We start with a helical minibinder of 71 residues, set against a GNAT family N-acetyltransferase from Actinomycetes.

Here is the target: MGMSVTISAATDHDAEQILKLQYLCYQGEAELYGDYSIAPLTQTLAELRAELAAGCVLVARLGEEVVGSVRGAAGPEGTAVISGMIVHPRMQRHGLGGRLLAAVEARLAGEGATRFRLATGHRNEGNLRLYRKWGYVQVAGEQVTRKLTLVTLEKEPERETAASGAREGAPAEAALATSR

And here is the starting design: MSLREFLEEIQDFELMRMAFLEFLRMRGGGSEEALERLVREADRRMRARGLSEAYIRHVKRMIRSVFEDMR

Computed backbone of the complex, before any changes:
């Protein structure tokens, strides 16, 4: 584990580094699907700065360098959307994607989210492995171009109300009391 | 020079972004005409900012090097 890596809210000072990293990370996705006009490659600095001012964008830092980022936004019915997951290629063996995902989930849950939703291309195998490892389940797939099927995945926090807690052999009243 | 190295070497964000987007379009079928347009636009922007002739030549060489590396 890279012990010098910290995760915190992005500030305006991070905007250029986030966008440069975004361009680096989505270059491979553009090649994979044959589409160089995808939104992550066309986002402007002004648009990113508006997102930083409006909401939940986290960065991972190694010293002063931004080496990862993720975005979250509240949506209807307690569903929050997670997007913009980027990790510098040299950091991928350090579990940083999972740390960013956990951090943004905690932030969004603290703001009232009861469900997390994200999407990735069907051939983004690393992303799919990461999300499935962290409890996400595919809920939809939609072919959006000849080369791209967009996979939507969701996760519901199950820590305090999950029926699985009651299956541990604990008395029902005890399980109910701990769920409050 | 790789596109990754270019992203790291260019300090002028807007110049870097403009060139990066053009290089991505060139991966879909770039031409020497597209390269020359990019070099001219970069030249124009750098002169508008008052950058030195030596630096302008250096950046233009980097742009051409990225193009050659992509082919």
């Amino acid at each position: 584990m890279g012990m010098s890596v910290t995760i915190s809210a992005a500030t305006d000072h991070d905007a250029e580094q986030i966008l440069k990293l975004q361009y680096l990370c989505y270059q491979g996705e553009a090649e994979l699907y044959g589409d160089y006009s995808i939104a992550p490659l066309t986002q402007t600095l002004a648009e990113l700065r508006a997102e930083l001012a409006a909401g939940c964008v986290l960065v991972a830092r190694l010293g002063e360098e931004v080496v990862g980022s993720v975005r979250g936004a509240a949506g209807p019915e307690g569903t929050a959307v997670i997007s913009g997951m980027i990790v510098h290629p040299r950091m991928q063996r350090h579990g940083l994607g999972g740390r960013l995902l956990a951090a943004v989930e905690a932030r969004l849950a603290g703001e009232g989210a009861t469900r997390f939703r994200l999407a990735t291309g069907h051939r983004n195998e690393g992303n799919l492995r990461l999300y499935r490892k962290w409890g996400y389940v595919q809920v939809a797939g939609e072919q959006v171009t000849r080369k791209l099927t967009l996979v939507t995945l969701e996760k519901e926090p199950e820590r305090e109300t999950a029926a699985s807690g009651a299956r541990e052999g604990a008395p029902a009243e005890a399980a109910l009391a701990t769920s409050r | 020079m790789s596109l990754r190295e270019f992203l790291e070497e260019i300090q002028d964000f807007e110049l870097m972004r403009m060139a990066f987007l053009e290089f991505l379009r060139m991966r879909g079928g770039g031409s020497e005409e597209a390269l020359e347009r990019l070099v001219r636009e970069a030249d124009r922007r750098m002169r508008a900012r008052g950058l030195s002739e030596a630096y302008i030549r250096h950046v233009k060489r980097m742009i051409r090097s990225v193009f050659e590396d992509m082919r």

The binder's second helix supplies most of the interface. Its Phe13 sits among target Glu16, Leu19, Lys20 and Leu45, and its Met16 rests on target Lys20. Binder Arg17 hydrogen-bonds to the target's Tyr23 and Thr42 backbone. Further along, binder Phe20 lies against target Tyr23 and Leu41, binder Leu24 against target Tyr36 and Leu41, and binder Arg27 against that same Tyr36. From the first helix, Arg4 reaches the target's own Leu24.

However plausible they look, all these structures and binding effects are computed, not measured. Every substitution is in the binder, and each mutant is built on the current lead and compared with it.

We begin with Phe13Leu, and the predicted grip on the target loosens. The mutant cannot be placed reliably, so we have no new contacts to inspect. Leucine is still hydrophobic, but it probably covers the patch around target Leu19 and Leu45 less well than the broad ring does.

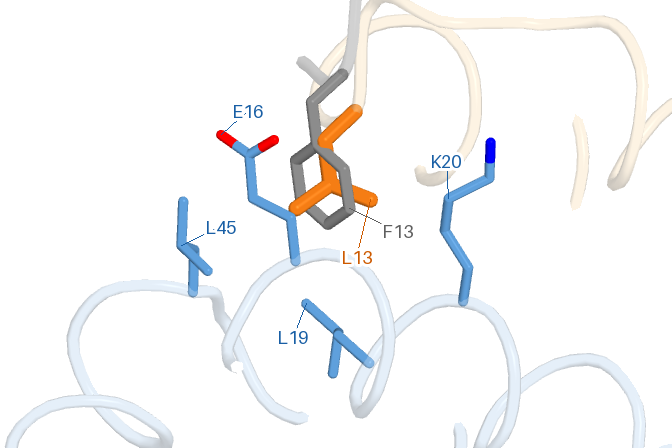
Phe13Leu, with the old side chain gray, the new one orange, and target Glu16, Leu19, Lys20 and Leu45 blue. These views use one predicted model apiece and draw its polar contacts as dashes; some don't hold up in repeat predictions, and the text doesn't count them.

The binder bearing Leu21Val is predicted to engage the target about as tightly as the current lead does. Leu21, on the second helix, only grazes target Leu41, and valine makes no lasting contact, so there seems to be little to lose. We keep the starting design.

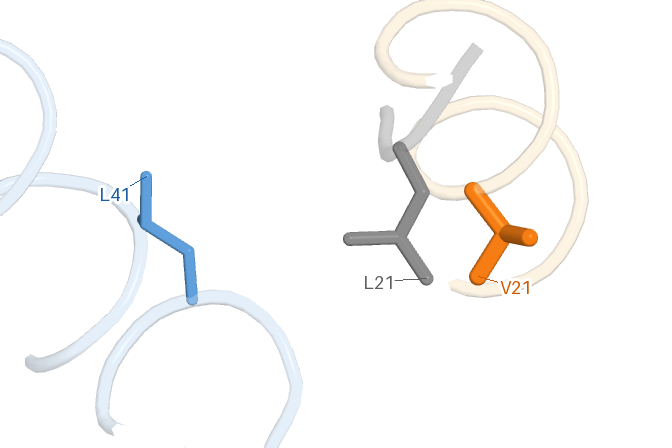
Leu21Val beside target Leu41.

For the mutant with Phe13Trp, Met16Ala and Arg27Ser, computed binding is far worse. No trustworthy pose emerges. Tryptophan may crowd the site around target Leu19, while alanine and serine may be too short to reach target Lys20 and Tyr36, but we cannot divide the blame.

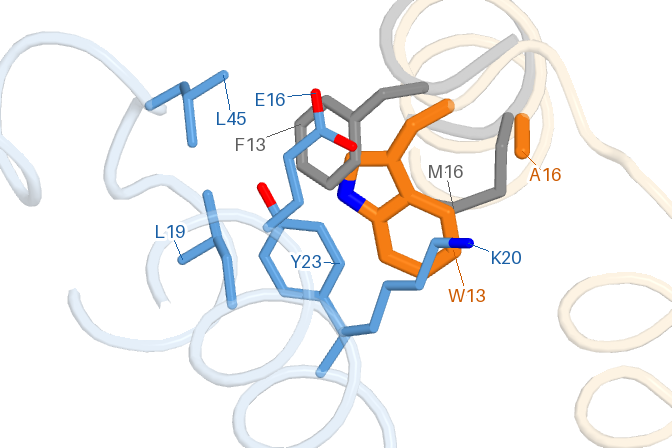
Phe13Trp and Met16Ala, laid onto the earlier design's pose, with target Glu16, Leu19, Lys20, Tyr23 and Leu45.

With Leu24Phe, the modelled grip weakens. The leucine fits against target Tyr36 and Leu41, and a rigid ring may be too bulky there. That remains a guess, because the mutant's placement is uncertain.

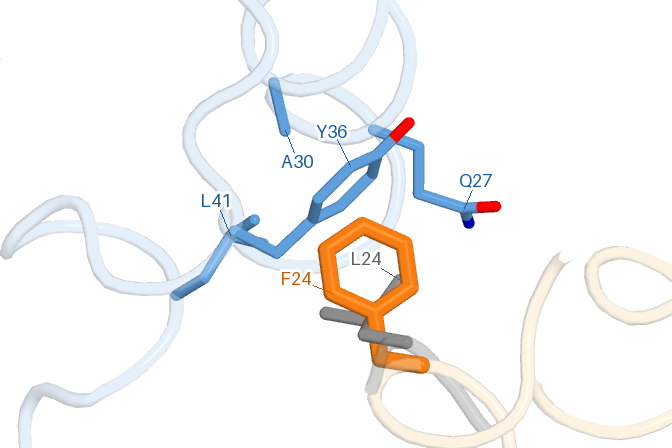
Leu24Phe with target Gln27, Ala30, Tyr36 and Leu41.

A binder carrying Phe13Leu, Arg27Gln and Gly28Ala is expected to hold the target less tightly than the current lead. Again we have no dependable pose. Binder Arg27 originally leans on target Tyr36, while Gly28 has no stable partner. Phe13Leu is unfavorable alone, so it could account for this loss.

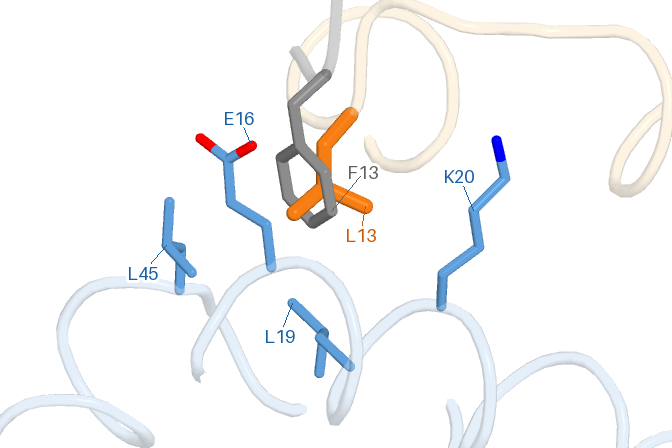
Phe13Leu among target Glu16, Leu19, Lys20 and Leu45.

For Leu21Gln, the interface is predicted to bind better. Where leucine only brushes target Leu41, glutamine hydrogen-bonds to that residue's backbone. Its amide appears to use a polar partner that neither leucine nor valine can satisfy. New packing also appears elsewhere, with binder Leu3 on target Gln27, and binder Leu7 and Met16 on target Tyr23. This mutant becomes the current lead.

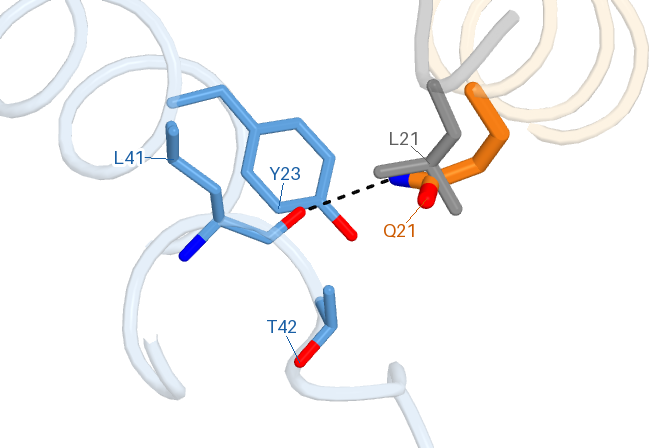
Leu21Gln with target Tyr23, Leu41 and Thr42.

Now take Glu14Asp, Leu24Lys and Arg27Tyr together, and the computed grip slackens. Binder position 14 loses a faint touch on target Leu45, and the new tyrosine stays against target Tyr36. The lysine meets Tyr36 too, and trades leucine's packing on target Leu41 for a bond to its backbone. Meanwhile, binder Gln21 loses its bond to that backbone, and binder Arg17 its bond to target Thr42. The new hydrogen bond may simply come at the expense of established ones.

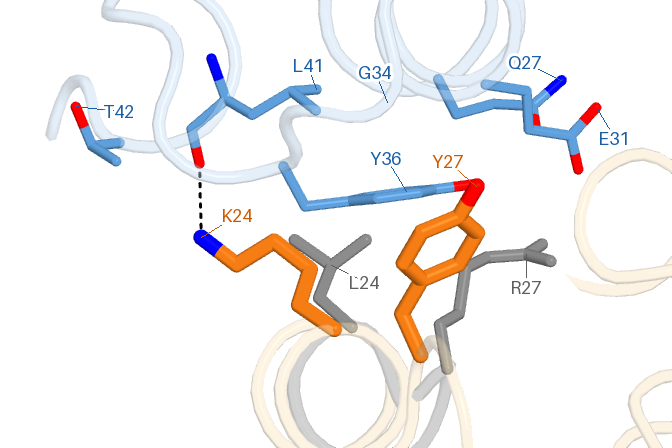
Leu24Lys and Arg27Tyr near target Tyr36, Leu41 and Thr42.

The binder bearing Glu8Leu, Gln11Glu and Arg17Glu engages the target more tightly than the current lead, according to the prediction. On the first helix, Leu8 settles against target Leu24, which glutamate only skims. In the binder's loop, Glu11 comes just within reach of target Lys20, an opposite charge. Position 17 gives up arginine's bonds to target Tyr23 and the Thr42 and Gln43 backbone, and bonds to the backbone of target Leu45 instead. Binder Gln21 picks up Tyr23, perhaps because the arginine has made room. We cannot credit any one substitution, and all three go forward.

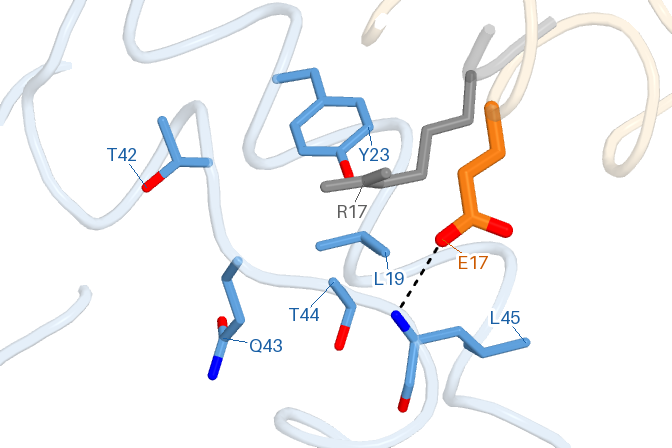
Arg17Glu with target Leu19, Tyr23 and Thr42 through Leu45.

With Leu24Ile and Ser65Asp, the predicted grip tightens. In the current lead, binder Leu24 touches only target Leu41; isoleucine reaches target Tyr36 as well, and binder Gln21 now rests against target Thr42. A side chain branched nearer the backbone may suit this spot better. Asp65, on the fourth helix, has no persistent target contact, just like the serine, though we cannot exclude a contribution. Both substitutions are kept.

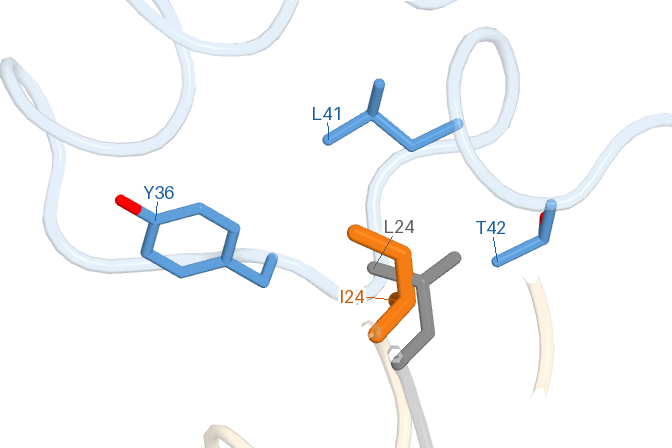
Leu24Ile beside target Tyr36, Leu41 and Thr42.

For the mutant combining Leu8Glu, Glu17Arg and Ile24Leu, all returns to starting residues, modelled binding is worse. Binder Leu8 has no regular contact by now, and glutamate there barely reaches the target. Position 24 keeps its partners. Arg17 recovers its old bonds, including the one to target Tyr23, while binder Gln21 loses hold of target Tyr23 and Thr42. This fits the idea that arginine and glutamine compete for the tyrosine, without proving it.

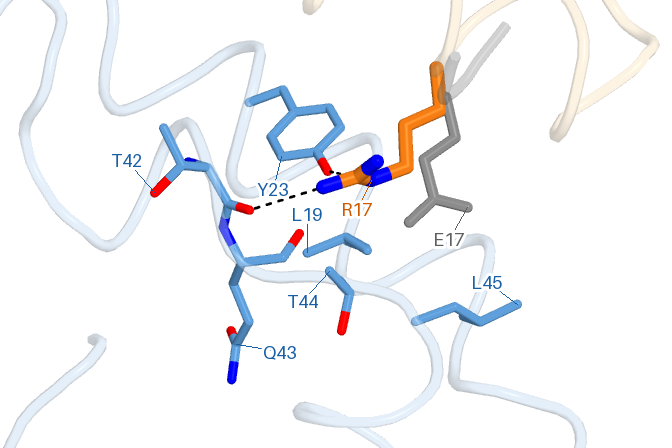
Glu17Arg with target Leu19, Tyr23 and Thr42 through Leu45.

With Leu8Gln, Phe20Tyr and Arg27Ile, the computed grip loosens sharply. Binder Gln8 meets target Leu24, and Ile27 keeps the contact with target Tyr36. The ring at binder position 20 stays on target Tyr23 and Leu41, but leaves target Gln27 and bonds to the Leu41 backbone, which binder Gln21 lets go. The added hydroxyl may be displacing the glutamine. The first helix changes too, with binder Leu7 losing a backbone bond to target Lys20.

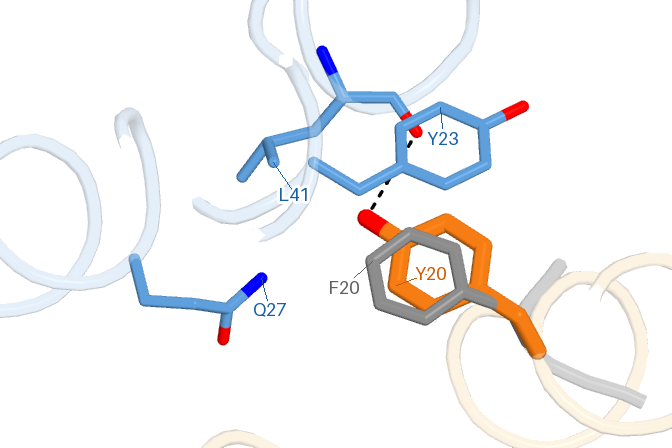
Phe20Tyr with target Tyr23, Gln27 and Leu41.

A binder carrying Leu3Thr, Glu17Thr and Phe20Tyr is expected to engage far less tightly than the current lead. Thr3 still touches target Gln27, but Thr17 loses the bond to target Leu45, probably for lack of reach. Tyr20 hydrogen-bonds to target Gln27 and the Leu41 backbone. Once more binder Gln21 loses that backbone, and binder Ile24 slips off Leu41 as well. We have to weigh a residue's new bonds against what its neighbors give up.

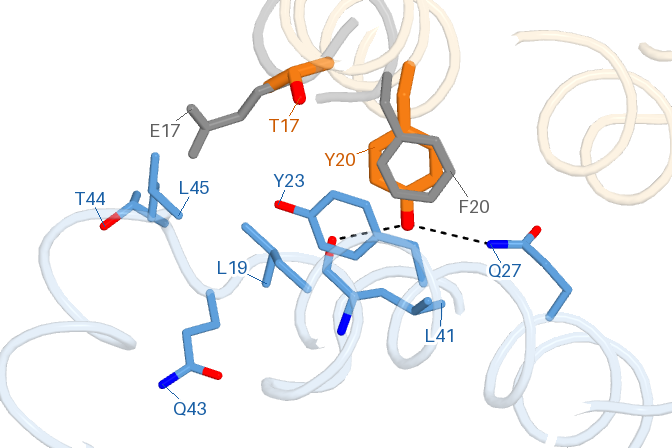
Phe20Tyr and Glu17Thr near target Tyr23, Gln27, Leu41 and Leu45.

For Phe20Ile alone, the interface is predicted to bind worse. Phenylalanine spans target Tyr23, Gln27 and Leu41, whereas isoleucine reaches only Tyr23, and binder Arg4, Leu7 and Gln21 also shed contacts. Hydrophobic character seems insufficient here without the breadth of the ring.

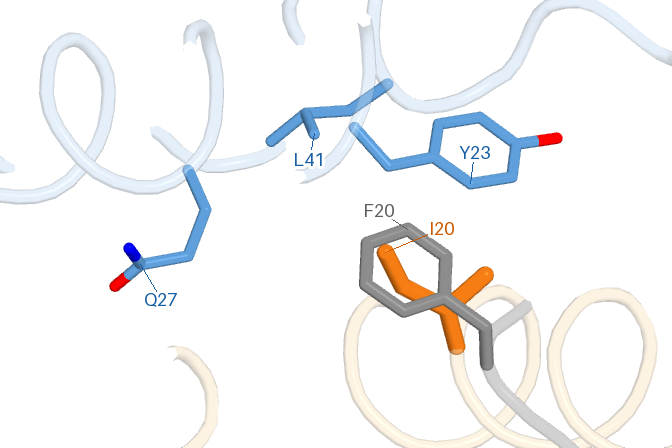
Phe20Ile with target Tyr23, Gln27 and Leu41.

With Leu8Phe, Phe20Gln and Arg27His, the modelled grip weakens. Binder Phe8 gains packing against target Leu24 and His88, although binder Arg4 leaves that leucine, and His27 stays on target Tyr36. Gln20 keeps target Tyr23 but replaces the ring's packing on target Gln27 and Leu41 with hydrogen bonds. Those bonds may not repay the cost of taking an amide out of water, though the other substitutions cloud the reading.

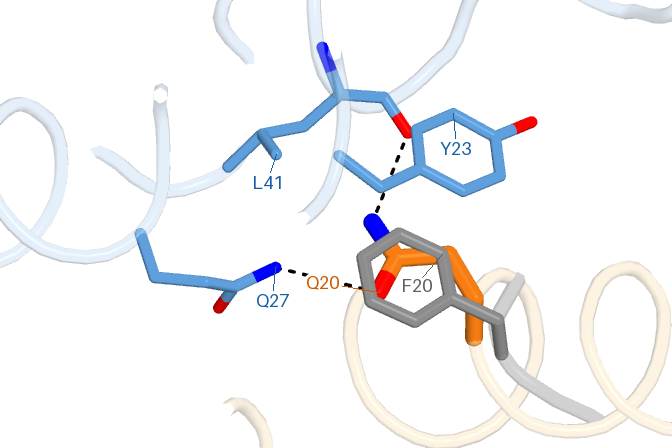
Phe20Gln among target Tyr23, Gln27 and Leu41.

The binder bearing Phe20Tyr and Arg27Ala is predicted to hold the target far less tightly than the current lead. Alanine loses the arginine's contact with target Tyr36. Tyr20 again bonds to the target's Leu41 backbone, while binder Gln21 loses both that bond and its packing on target Thr42. The recurring pattern points toward the hydroxyl, although we never see Phe20Tyr by itself.

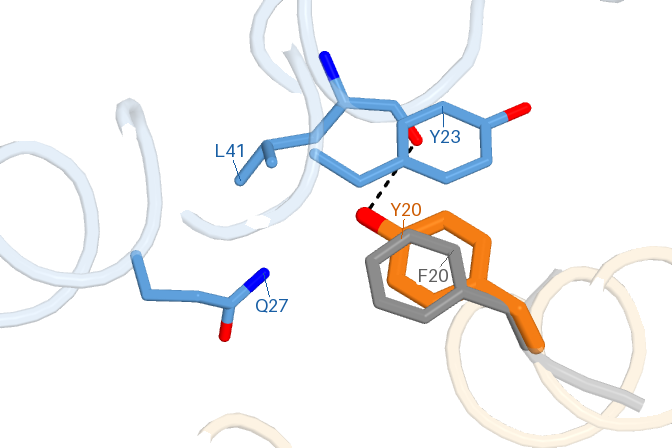
Phe20Tyr beside target Tyr23, Gln27 and Leu41.

That leaves us with the best design, which carries Glu8Leu, Gln11Glu, Arg17Glu, Leu21Gln, Leu24Ile and Ser65Asp. Its interface is modelled with confidence, and its predicted binding is far better than the starting design's.

Here is its sequence: MSLREFLLEIEDFELMEMAFQEFIRMRGGGSEEALERLVREADRRMRARGLSEAYIRHVKRMIRDVFEDMR

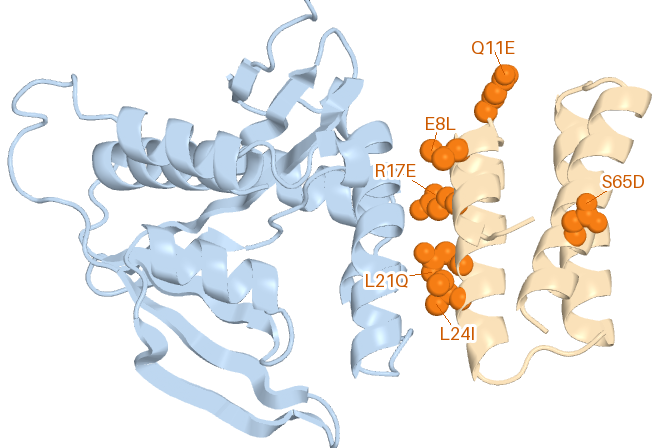
The final complex, with the target pale blue, the binder pale orange, and side chains that differ from the start as orange spheres.

So what does this target want? The predictions favor a binder helix with phenylalanine at 13, against target Glu16, Leu19 and Leu45, and another at 20, across target Tyr23, Gln27 and Leu41. They favor glutamine at binder position 21, the only gain traced to a single substitution, bonding to the target's Tyr23 and Leu41 backbone. Less certainly, since each arrives in company, they favor glutamate at 17 for the target's Leu45 backbone and isoleucine at 24 for target Tyr36 and Leu41. Binder Arg27 stays on Tyr36, while Leu3, Arg4 and Leu7 of the first helix add packing around target Leu24 and Gln27.

The predictions argue against swapping either phenylalanine for a smaller aliphatic residue, and against phenylalanine at binder position 24. They also suggest avoiding neighbors that compete for Gln21's partners: arginine at 17, lysine at 24 and, most of all, tyrosine at 20.